Antibody variants against replication restart protein PriB

The target was replication restart protein PriB from Neisseria meningitidis serogroup C: MGFNNLVSLAALIEKVFPIRYTPAGISVLDIILKHESWQKENGQQCFVQLEIPARILGRQAEEWQYRQGVYVHVEGFLAQKSRRSLMPMLRIQNIKEYKG

The starting antibody Fv, with its heavy chain (HC) and light chain (LC) each numbered sequentially, was: VH: QVQLVESGGGVVRPGRSLRLSCAASGFTFSDYDMNWVRQAPGKGLEWVAYIKYDGSYTYYRDSVKGRFTISRDDSKNTLYLQMNSLRTEDTAVYYCARIGIWEVNGEYYPAGFGVWGLGTTVTVSS VL: DIVMTQSPLSLSVTPGEPASISCRSSQSLLYLFGNSYLDWYLQKPGHSPQLLIYLNSNRVSGVPDRFSGSGSGTEYTLKISRVEAEDVGVYYCMQKDVLPYTFGQGTKLEIK

A model of the two together, with the target as the first chain:
């Protein structure tokens, strides 16, 4: 059970949903990330577009709740959006403003 | 029990300043985001300004940016609105309002203005 | 800014009859998992506004069950199943999805 689940992504914070709290008082921020890039696949350039829900917990949730429209670099892991959904959600571990 | 009371309204000429106060009681003031909402005579509700519970973030409607300053003093359980360069279109009853925290399906949502003051009247006329 | 548009702006209702107030937003207020960041307020004559319904469909404690909120996305409705005399006032929807928070224009409810 030591399998890796690591994602690194540069994206636009397209939507920030209002902050909420777990019963333990932990801040939860859900966002939509929009990613566009050119990637090499089987020797050819592909234009890639992605919109993915993401979740930030704790102090970072508080810090980022007003940052819709900012480009970011995120690191985290993928999980199902919910138990009954095949749609993935990015669980963000680290987020910072993207300057490049 | 939970109460917000505004004061500091009055009649002033355009270009002058007023400072509104909102005294809070019956709850831990430092835990809550606070807002000002205004209502011009015979008109609807208009949100004015927001301040985060720790004072680290403020936001204003465009028509008051640069003229109004929201602030809080948690040691006095008081919310303030400093209104500079007042204009006739700023004439309104001003309410302070507390964002509620509501439980829905085991999660807690900051939603809705659950506590309002009685309002204080600001009249800007020449 | 999210524009909130209410209809009708005025409503005259016979006591005991139902009433329905519509609110439209210029952007979706739907939260990722089903809630909507839309509140309903009543301002009775001479009083401060009071919150009736939060997150679209949740009644504040003490609000009669004849009040209900529904809708999703950009369209929301407040229903009063049987209007009573104490329901007179101006009803406002408000979005709390994004700053600046914005109200609808108000709907004045009167008794015939």
């Amino acid at each position: 059970m030591g399998f890796n689940n690591l994602v690194s992504l540069a994206a636009l914070i397209e939507k920030v949903f209002p902050i909420r709290y777990t019963p333990a008082g932990i801040s939860v921020l859900d966002i939509i990330l929009k990613h566009e890039s050119w990637q090499k696949e089987n020797g050819q350039q592909c234009f890639v577009q992605l919109e993915i829900p993401a979740r930030i917990l704790g102090r970072q949730a508080e810090e980022w709740q007003y940052r819709q429209g900012v480009y970011v670099h995120v690191e985290g892991f993928l999980a199902q959006k919910s138990r009954r959904s095949l749609m993935p959600m990015l669980r963000i571990q680290n987020i910072k403003e993207y300057k490049g | 029990q939970v109460q917000l009371v505004e004061s500091g309204g009055g009649v002033v000429r355009p270009g002058r300043s007023l400072r509104l106060s909102c005294a809070a009681s019956g709850f831990t003031f430092s835990d809550y985001d606070m807002n000002w909402v205004r209502q011009a005579p015979g008109k609807g509700l208009e949100w004015v300004a927001y301040i985060k519970y720790d004072g680290s973030y403020t936001y204003y409607r465009d028509s008051v940016k640069g003229r109004f300053t929201i602030s809080r003093d948690d040691s006095k359980n008081t919310l303030y609105l400093q209104m500079n360069s007042l204009r006739t279109e700023d004439t309104a009853v001003y309410y302070c309002a507390r964002i509620g925290i509501w439980e829905v399906n085991g999660e807690y949502y900051p939603a809705g203005f659950g506590v309002w003051g009685l309002g204080t009247t600001v009249t800007v006329s020449s | 800014d999210i524009v909130m548009t209410q209809s009708p702006l005025s409503l005259s209702v016979t006591p005991g009859e139902p009433a329905s107030i519509s609110c439209r937003s210029s952007q979706s207020l739907l939260y990722l998992f089903g809630n909507s960041y839309l509140d309903w307020y009543l301002q009775k004559p001479g009083h401060s506004p009071q919150l009736l319904i939060y997150l679209n469909s949740n009644r504040v404690s003490g609000v009669p069950d004849r009040f209900s909120g529904s809708g999703s996305g950009t369209e929301y409705t407040l229903k009063i199943s049987r209007v009573e005399a104490e329901d007179v006032g101006v009803y406002y929807c408000m979005q709390k999805d994004v700053l600046p928070y914005t109200f609808g224009q108000g709907t004045k409810l009167e008794i015939k």

Nothing here was measured: the structures were predicted, and every effect on binding was judged from a model's rating of the interface.

The first design, HC Lys52Ser, was inferior to the start by the score. In CDR-H2, the lysine had formed a salt bridge with target Glu62 and rested against target Tyr66. Serine has neither the charge nor the reach to do the same, which may explain the loss, although the model could not place this variant reliably enough to show its contacts. The starting antibody remained the current lead.

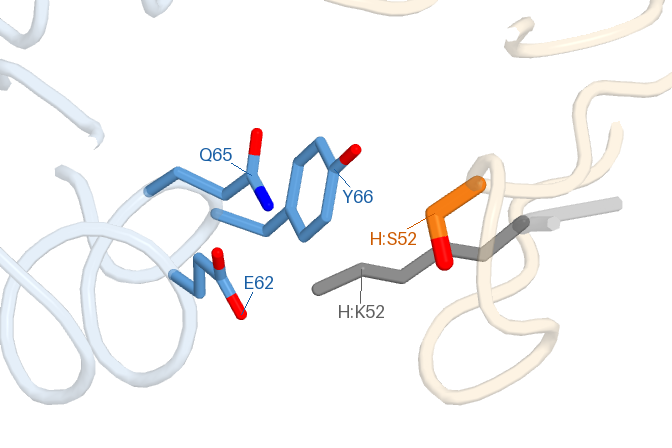
HC Lys52Ser is shown with the old side chain in gray, the new one in orange, and target Glu62, Gln65 and Tyr66 in blue. Dashes in these pictures mark polar contacts in a single prediction; the text goes by what most predictions agree on, which may be fewer bonds.

Predicted affinity decreased with LC Phe33Asp, in CDR-L1. The phenylalanine had lain against target Lys81, and with aspartate no dependable binding arrangement emerged. An acid might seem a natural partner for lysine, but the result suggested that a broad nonpolar surface was more useful here. Phenylalanine stayed.

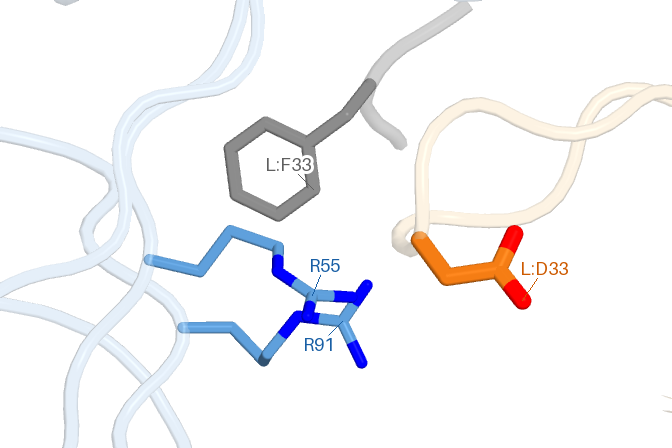
LC Phe33Asp is shown near target Arg55 and Arg91, with the old binder superimposed on the new pose.

The next design combined HC Tyr109Phe, LC Leu30Glu and LC Tyr31Asp, and gave a large predicted gain. In CDR-H3, HC Phe109 packed against target Arg20 as the tyrosine had. In CDR-L1, LC Glu30 only grazed target Phe17, like the leucine before it. LC Tyr31 had packed against target Phe17, Arg20 and Asp30 and hydrogen-bonded to Arg20 and Asp30, whereas the aspartate kept only the Phe17 contact. Nearby, LC Phe33 gained contact with target Arg55, and LC Leu32 lost contact with target Asp30.

These contacts did not readily explain so large a gain. Added negative charge may have suited a site rich in arginine and lysine, but no replacement was tested alone, so none could take the credit. All three were carried forward in the new current lead.

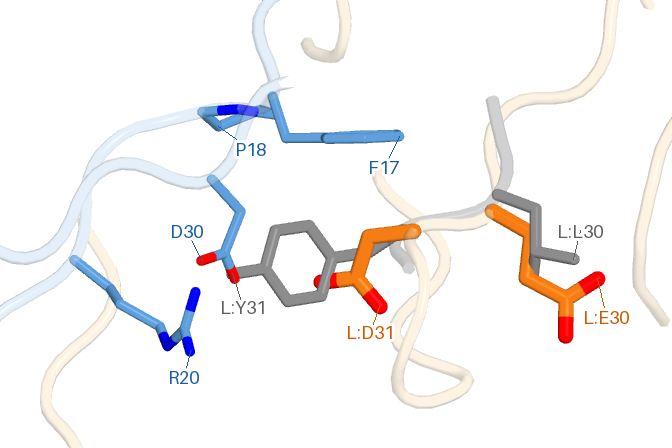
LC Tyr31Asp and LC Leu30Glu are shown with target Phe17, Pro18, Arg20 and Asp30.

HC Tyr57Val left predicted affinity about level with the current lead. Both side chains at this CDR-H2 position packed against target Tyr66. With valine, HC Tyr59 also reached that residue and hydrogen-bonded to its backbone, while HC Lys52 exchanged its Tyr66 contact for a hydrogen bond to target Gln65. LC Leu32 lost touch with target Pro53. Neighbouring residues seemed able to compensate for the smaller side chain, but the replacement was not kept.

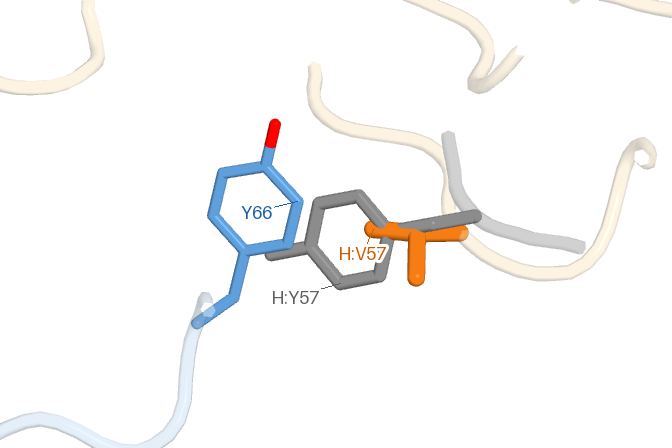
HC Tyr57Val is shown beside target Tyr66.

With HC Lys52Arg, the design was comparable to the current lead by the score. Arginine preserved the salt bridge to target Glu62 and the packing against target Tyr66, suggesting that either long, basic side chain could serve. Elsewhere, HC Tyr50 and LC Leu99 stopped packing against target Tyr66, as did LC Leu32 against target Pro53, at no evident net cost. Lysine was retained.

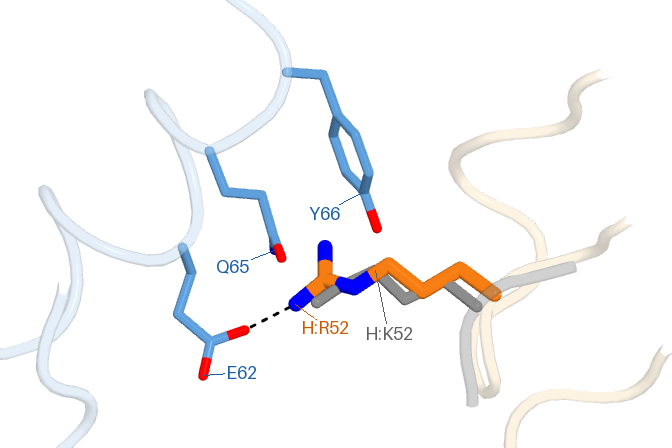
HC Lys52Arg is shown with target Glu62, Gln65 and Tyr66.

A predicted loss followed HC Pro110Thr, in CDR-H3. Proline had sat against target Ile19 and Tyr21, which threonine only brushed. Packing also disappeared between HC Glu107 and target Arg20, HC Tyr108 and target Pro23, and LC Phe33 and target Met89. Because proline restricts the backbone as well as offering a nonpolar ring, it may have held the loop in a shape that fitted this stretch of the target. The current lead kept its proline.

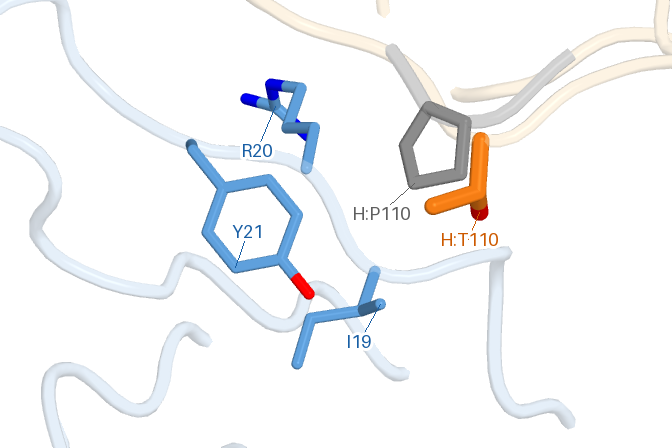
HC Pro110Thr is shown with target Ile19, Arg20 and Tyr21.

LC Asp97Leu, in CDR-L3, was slightly superior by the score. The aspartate's salt bridge to target Lys15 gave way to leucine packing against target Pro18, and LC Leu32 lost its contact with target Pro53. Charged groups pay a price for shedding water, so a nonpolar contact with this loop proline may have been worth a little more than the ion pair. This design became the current lead.

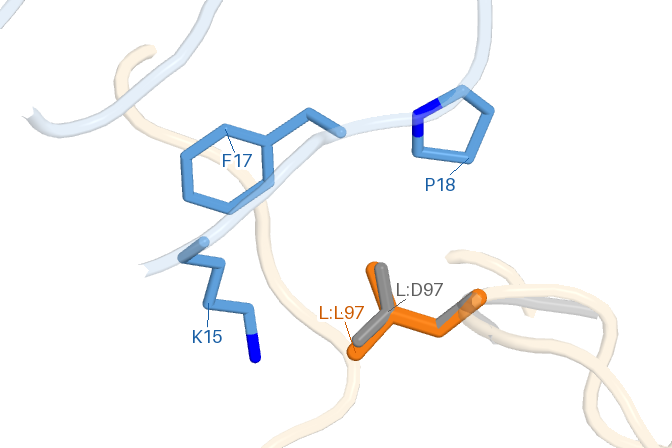
LC Asp97Leu is shown with target Lys15, Phe17 and Pro18.

When HC Lys52Ser, HC Pro110Val and LC Leu32Phe were made together, predicted affinity decreased sharply. In the current lead, HC Lys52 had engaged target Glu62 through a salt bridge and a hydrogen bond to its backbone, and had touched target Tyr66. HC Pro110 had packed against target Ile19 and Tyr21, while LC Leu32 had contacted target Phe17 and made a backbone hydrogen bond to target Lys81. The new complex was too uncertain for its contacts to be read. The serine had already been unfavorable alone in the starting antibody and plausibly contributed, but each replacement's share was unknown. None was carried forward.

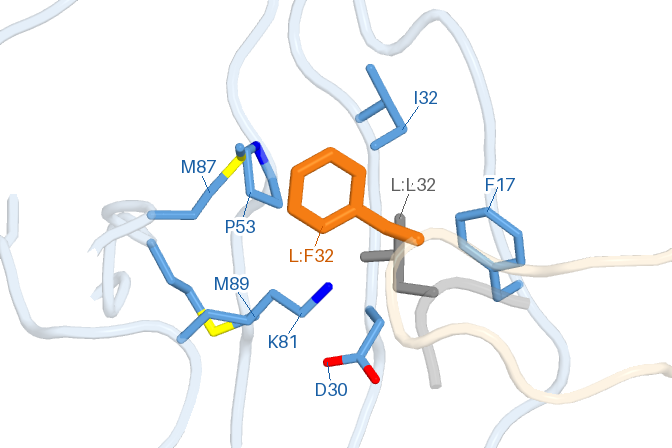
LC Leu32Phe is shown among target Phe17, Asp30, Ile32, Pro53, Lys81, Met87 and Met89.

LC Val98Glu brought a slight predicted gain. The valine in CDR-L3 had made no consistent contact with the target, whereas glutamate formed a salt bridge with target Lys15. That lysine thus regained an acidic partner while LC Leu97 stayed in place, which probably let the loop benefit from both charge pairing and nonpolar packing. The glutamate joined the current lead.

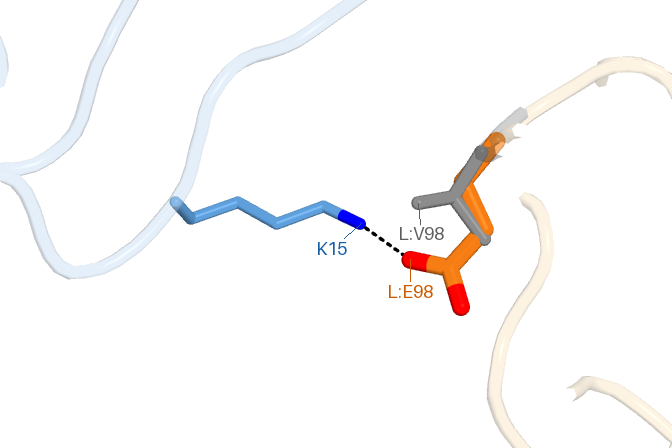
LC Val98Glu is shown beside target Lys15.

The design carrying LC Leu97Tyr was inferior by the score. By this stage the leucine packed against target Lys15, Phe17 and Pro18; tyrosine kept Lys15 and Phe17 but lost Pro18. A new hydrogen bond from HC Lys52 to target Gln65 and packing of LC Leu99 against target Tyr66 did not make up the difference. Leucine apparently fitted this patch better than either the small, charged aspartate or the larger, flat tyrosine, and it was kept.

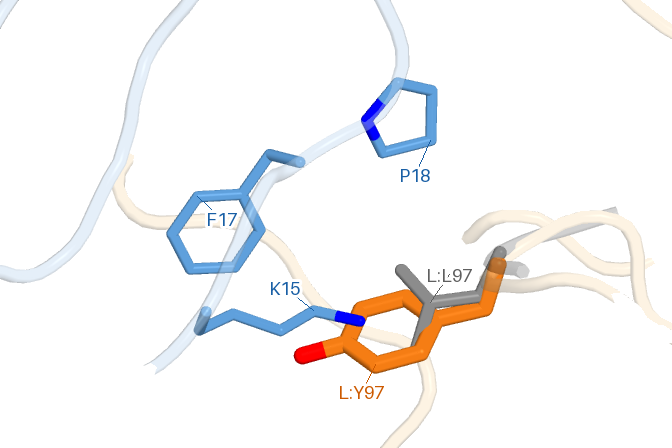
LC Leu97Tyr is shown with target Lys15, Phe17 and Pro18.

HC Lys52Ile produced a predicted loss. Isoleucine still packed against target Tyr66 but could not form the salt bridge to target Glu62. HC Tyr53 picked up a hydrogen bond to that glutamate, and LC Leu99 gained contact with target Tyr66. Read alongside the serine and arginine variants, this suggested that HC position 52 needed a positive charge within reach of target Glu62, and that packing alone was insufficient. The current lead was unchanged.

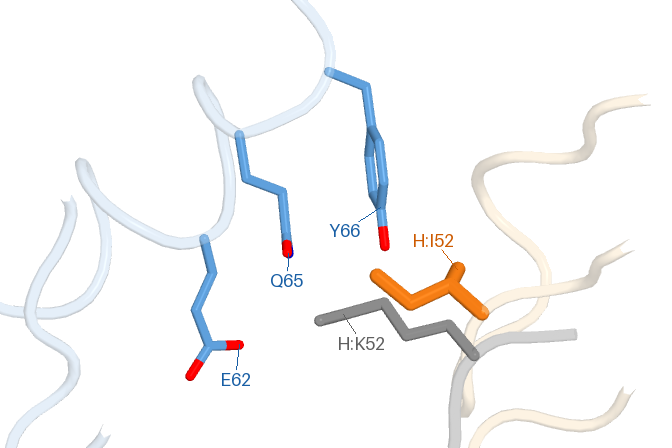
HC Lys52Ile is shown with target Glu62, Gln65 and Tyr66.

Predicted affinity hardly moved with HC Tyr108Trp. Tryptophan preserved the backbone-to-backbone hydrogen bond between CDR-H3 and target Tyr21, along with the packing against that residue. It lost the contact with target Pro23, while LC Leu99 gained one with target Tyr66. A main-chain bond to a target strand does not require a particular side chain, which may be why another aromatic residue was tolerated. Tyrosine stayed in the current lead.

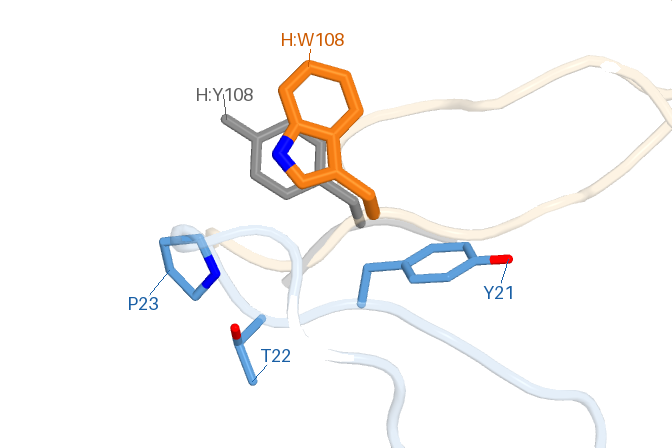
HC Tyr108Trp is shown with target Tyr21, Thr22 and Pro23.

With HC Asp33Glu, in CDR-H1, predicted affinity increased slightly. The replacement lengthened the side chain while keeping its charge, but neither residue had a persistent contact with the target, so the contacts did not explain the gain. This design became the current lead.

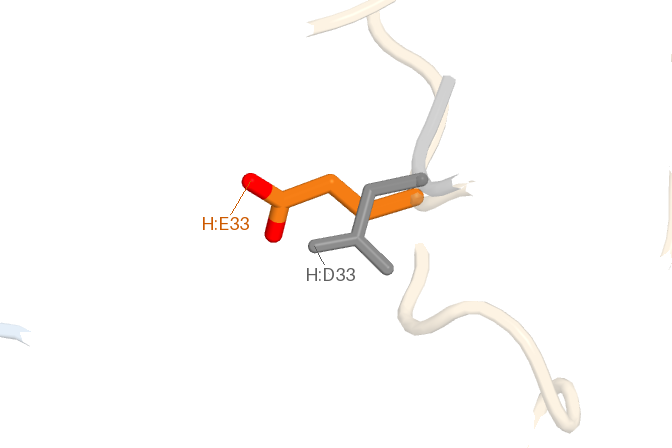
HC Asp33Glu is shown with no target residue close enough to be drawn.

LC Leu32Ile was about equal to the current lead by the score. Leucine had packed against target Phe17 and Ile32, whereas isoleucine touched target Phe17, Asp30, Pro53 and Lys81. The backbone hydrogen bond to target Lys81 survived, but LC Leu97 lost its contact with target Pro18. The differently branched side chain seemed to redistribute the packing without improving it, and it was not adopted.

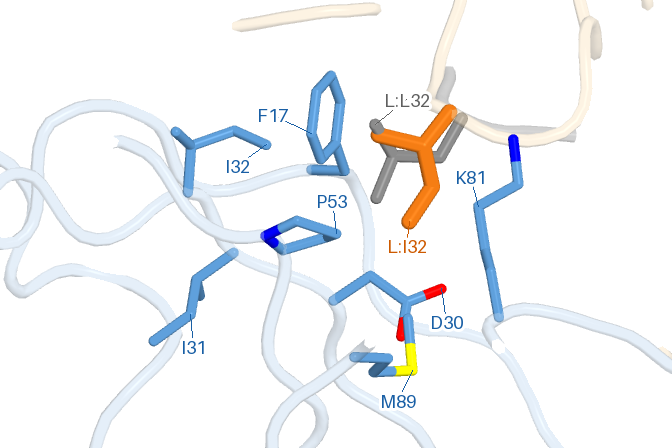
LC Leu32Ile is shown among target Phe17, Asp30, Ile31, Ile32, Pro53, Lys81 and Met89.

The best design overall carried HC Asp33Glu and Tyr109Phe together with LC Leu30Glu, Tyr31Asp, Asp97Leu and Val98Glu. It was far superior to the start by the score, and its interface was predicted with confidence. Its sequence was: VH: QVQLVESGGGVVRPGRSLRLSCAASGFTFSDYEMNWVRQAPGKGLEWVAYIKYDGSYTYYRDSVKGRFTISRDDSKNTLYLQMNSLRTEDTAVYYCARIGIWEVNGEYFPAGFGVWGLGTTVTVSS VL: DIVMTQSPLSLSVTPGEPASISCRSSQSLEDLFGNSYLDWYLQKPGHSPQLLIYLNSNRVSGVPDRFSGSGSGTEYTLKISRVEAEDVGVYYCMQKLELPYTFGQGTKLEIK

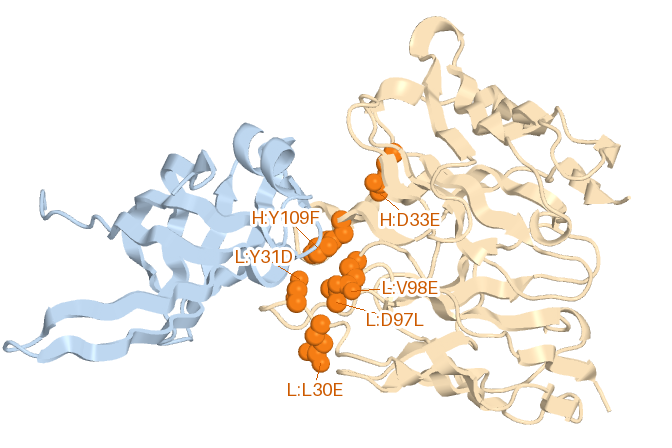
The final complex is shown with the target in pale blue, the binder in pale orange, and the side chains that differ from the start as orange spheres.

On the heavy chain, the predictions favored a long, basic side chain at position 52 to pair with target Glu62, with HC Tyr50 and Tyr57 alongside it against target Tyr66; valine was tolerated at HC 57. Along target Ile19 to Pro23, they favored proline at HC 110 and accepted tyrosine or tryptophan at HC 108, whose backbone bonded to target Tyr21. HC Glu107 and Phe109 engaged target Arg20, though neither was tested on its own.

On the light chain, the predictions favored phenylalanine at position 33 against target Arg55, Lys81 and Met89, and leucine or isoleucine at LC 32 against target Phe17. They slightly preferred leucine at LC 97, which joined LC Tyr37 at target Pro18, with the acid for target Lys15 placed at LC 98. Acids at LC 30 and 31 and phenylalanine at HC 109 gave the largest predicted gain but were supported only as a set, and the small preference for glutamate at HC 33 remained unexplained. The choices to avoid, on these predictions, were an uncharged residue at HC 52, threonine at HC 110, aspartate at LC 33 and tyrosine at LC 97.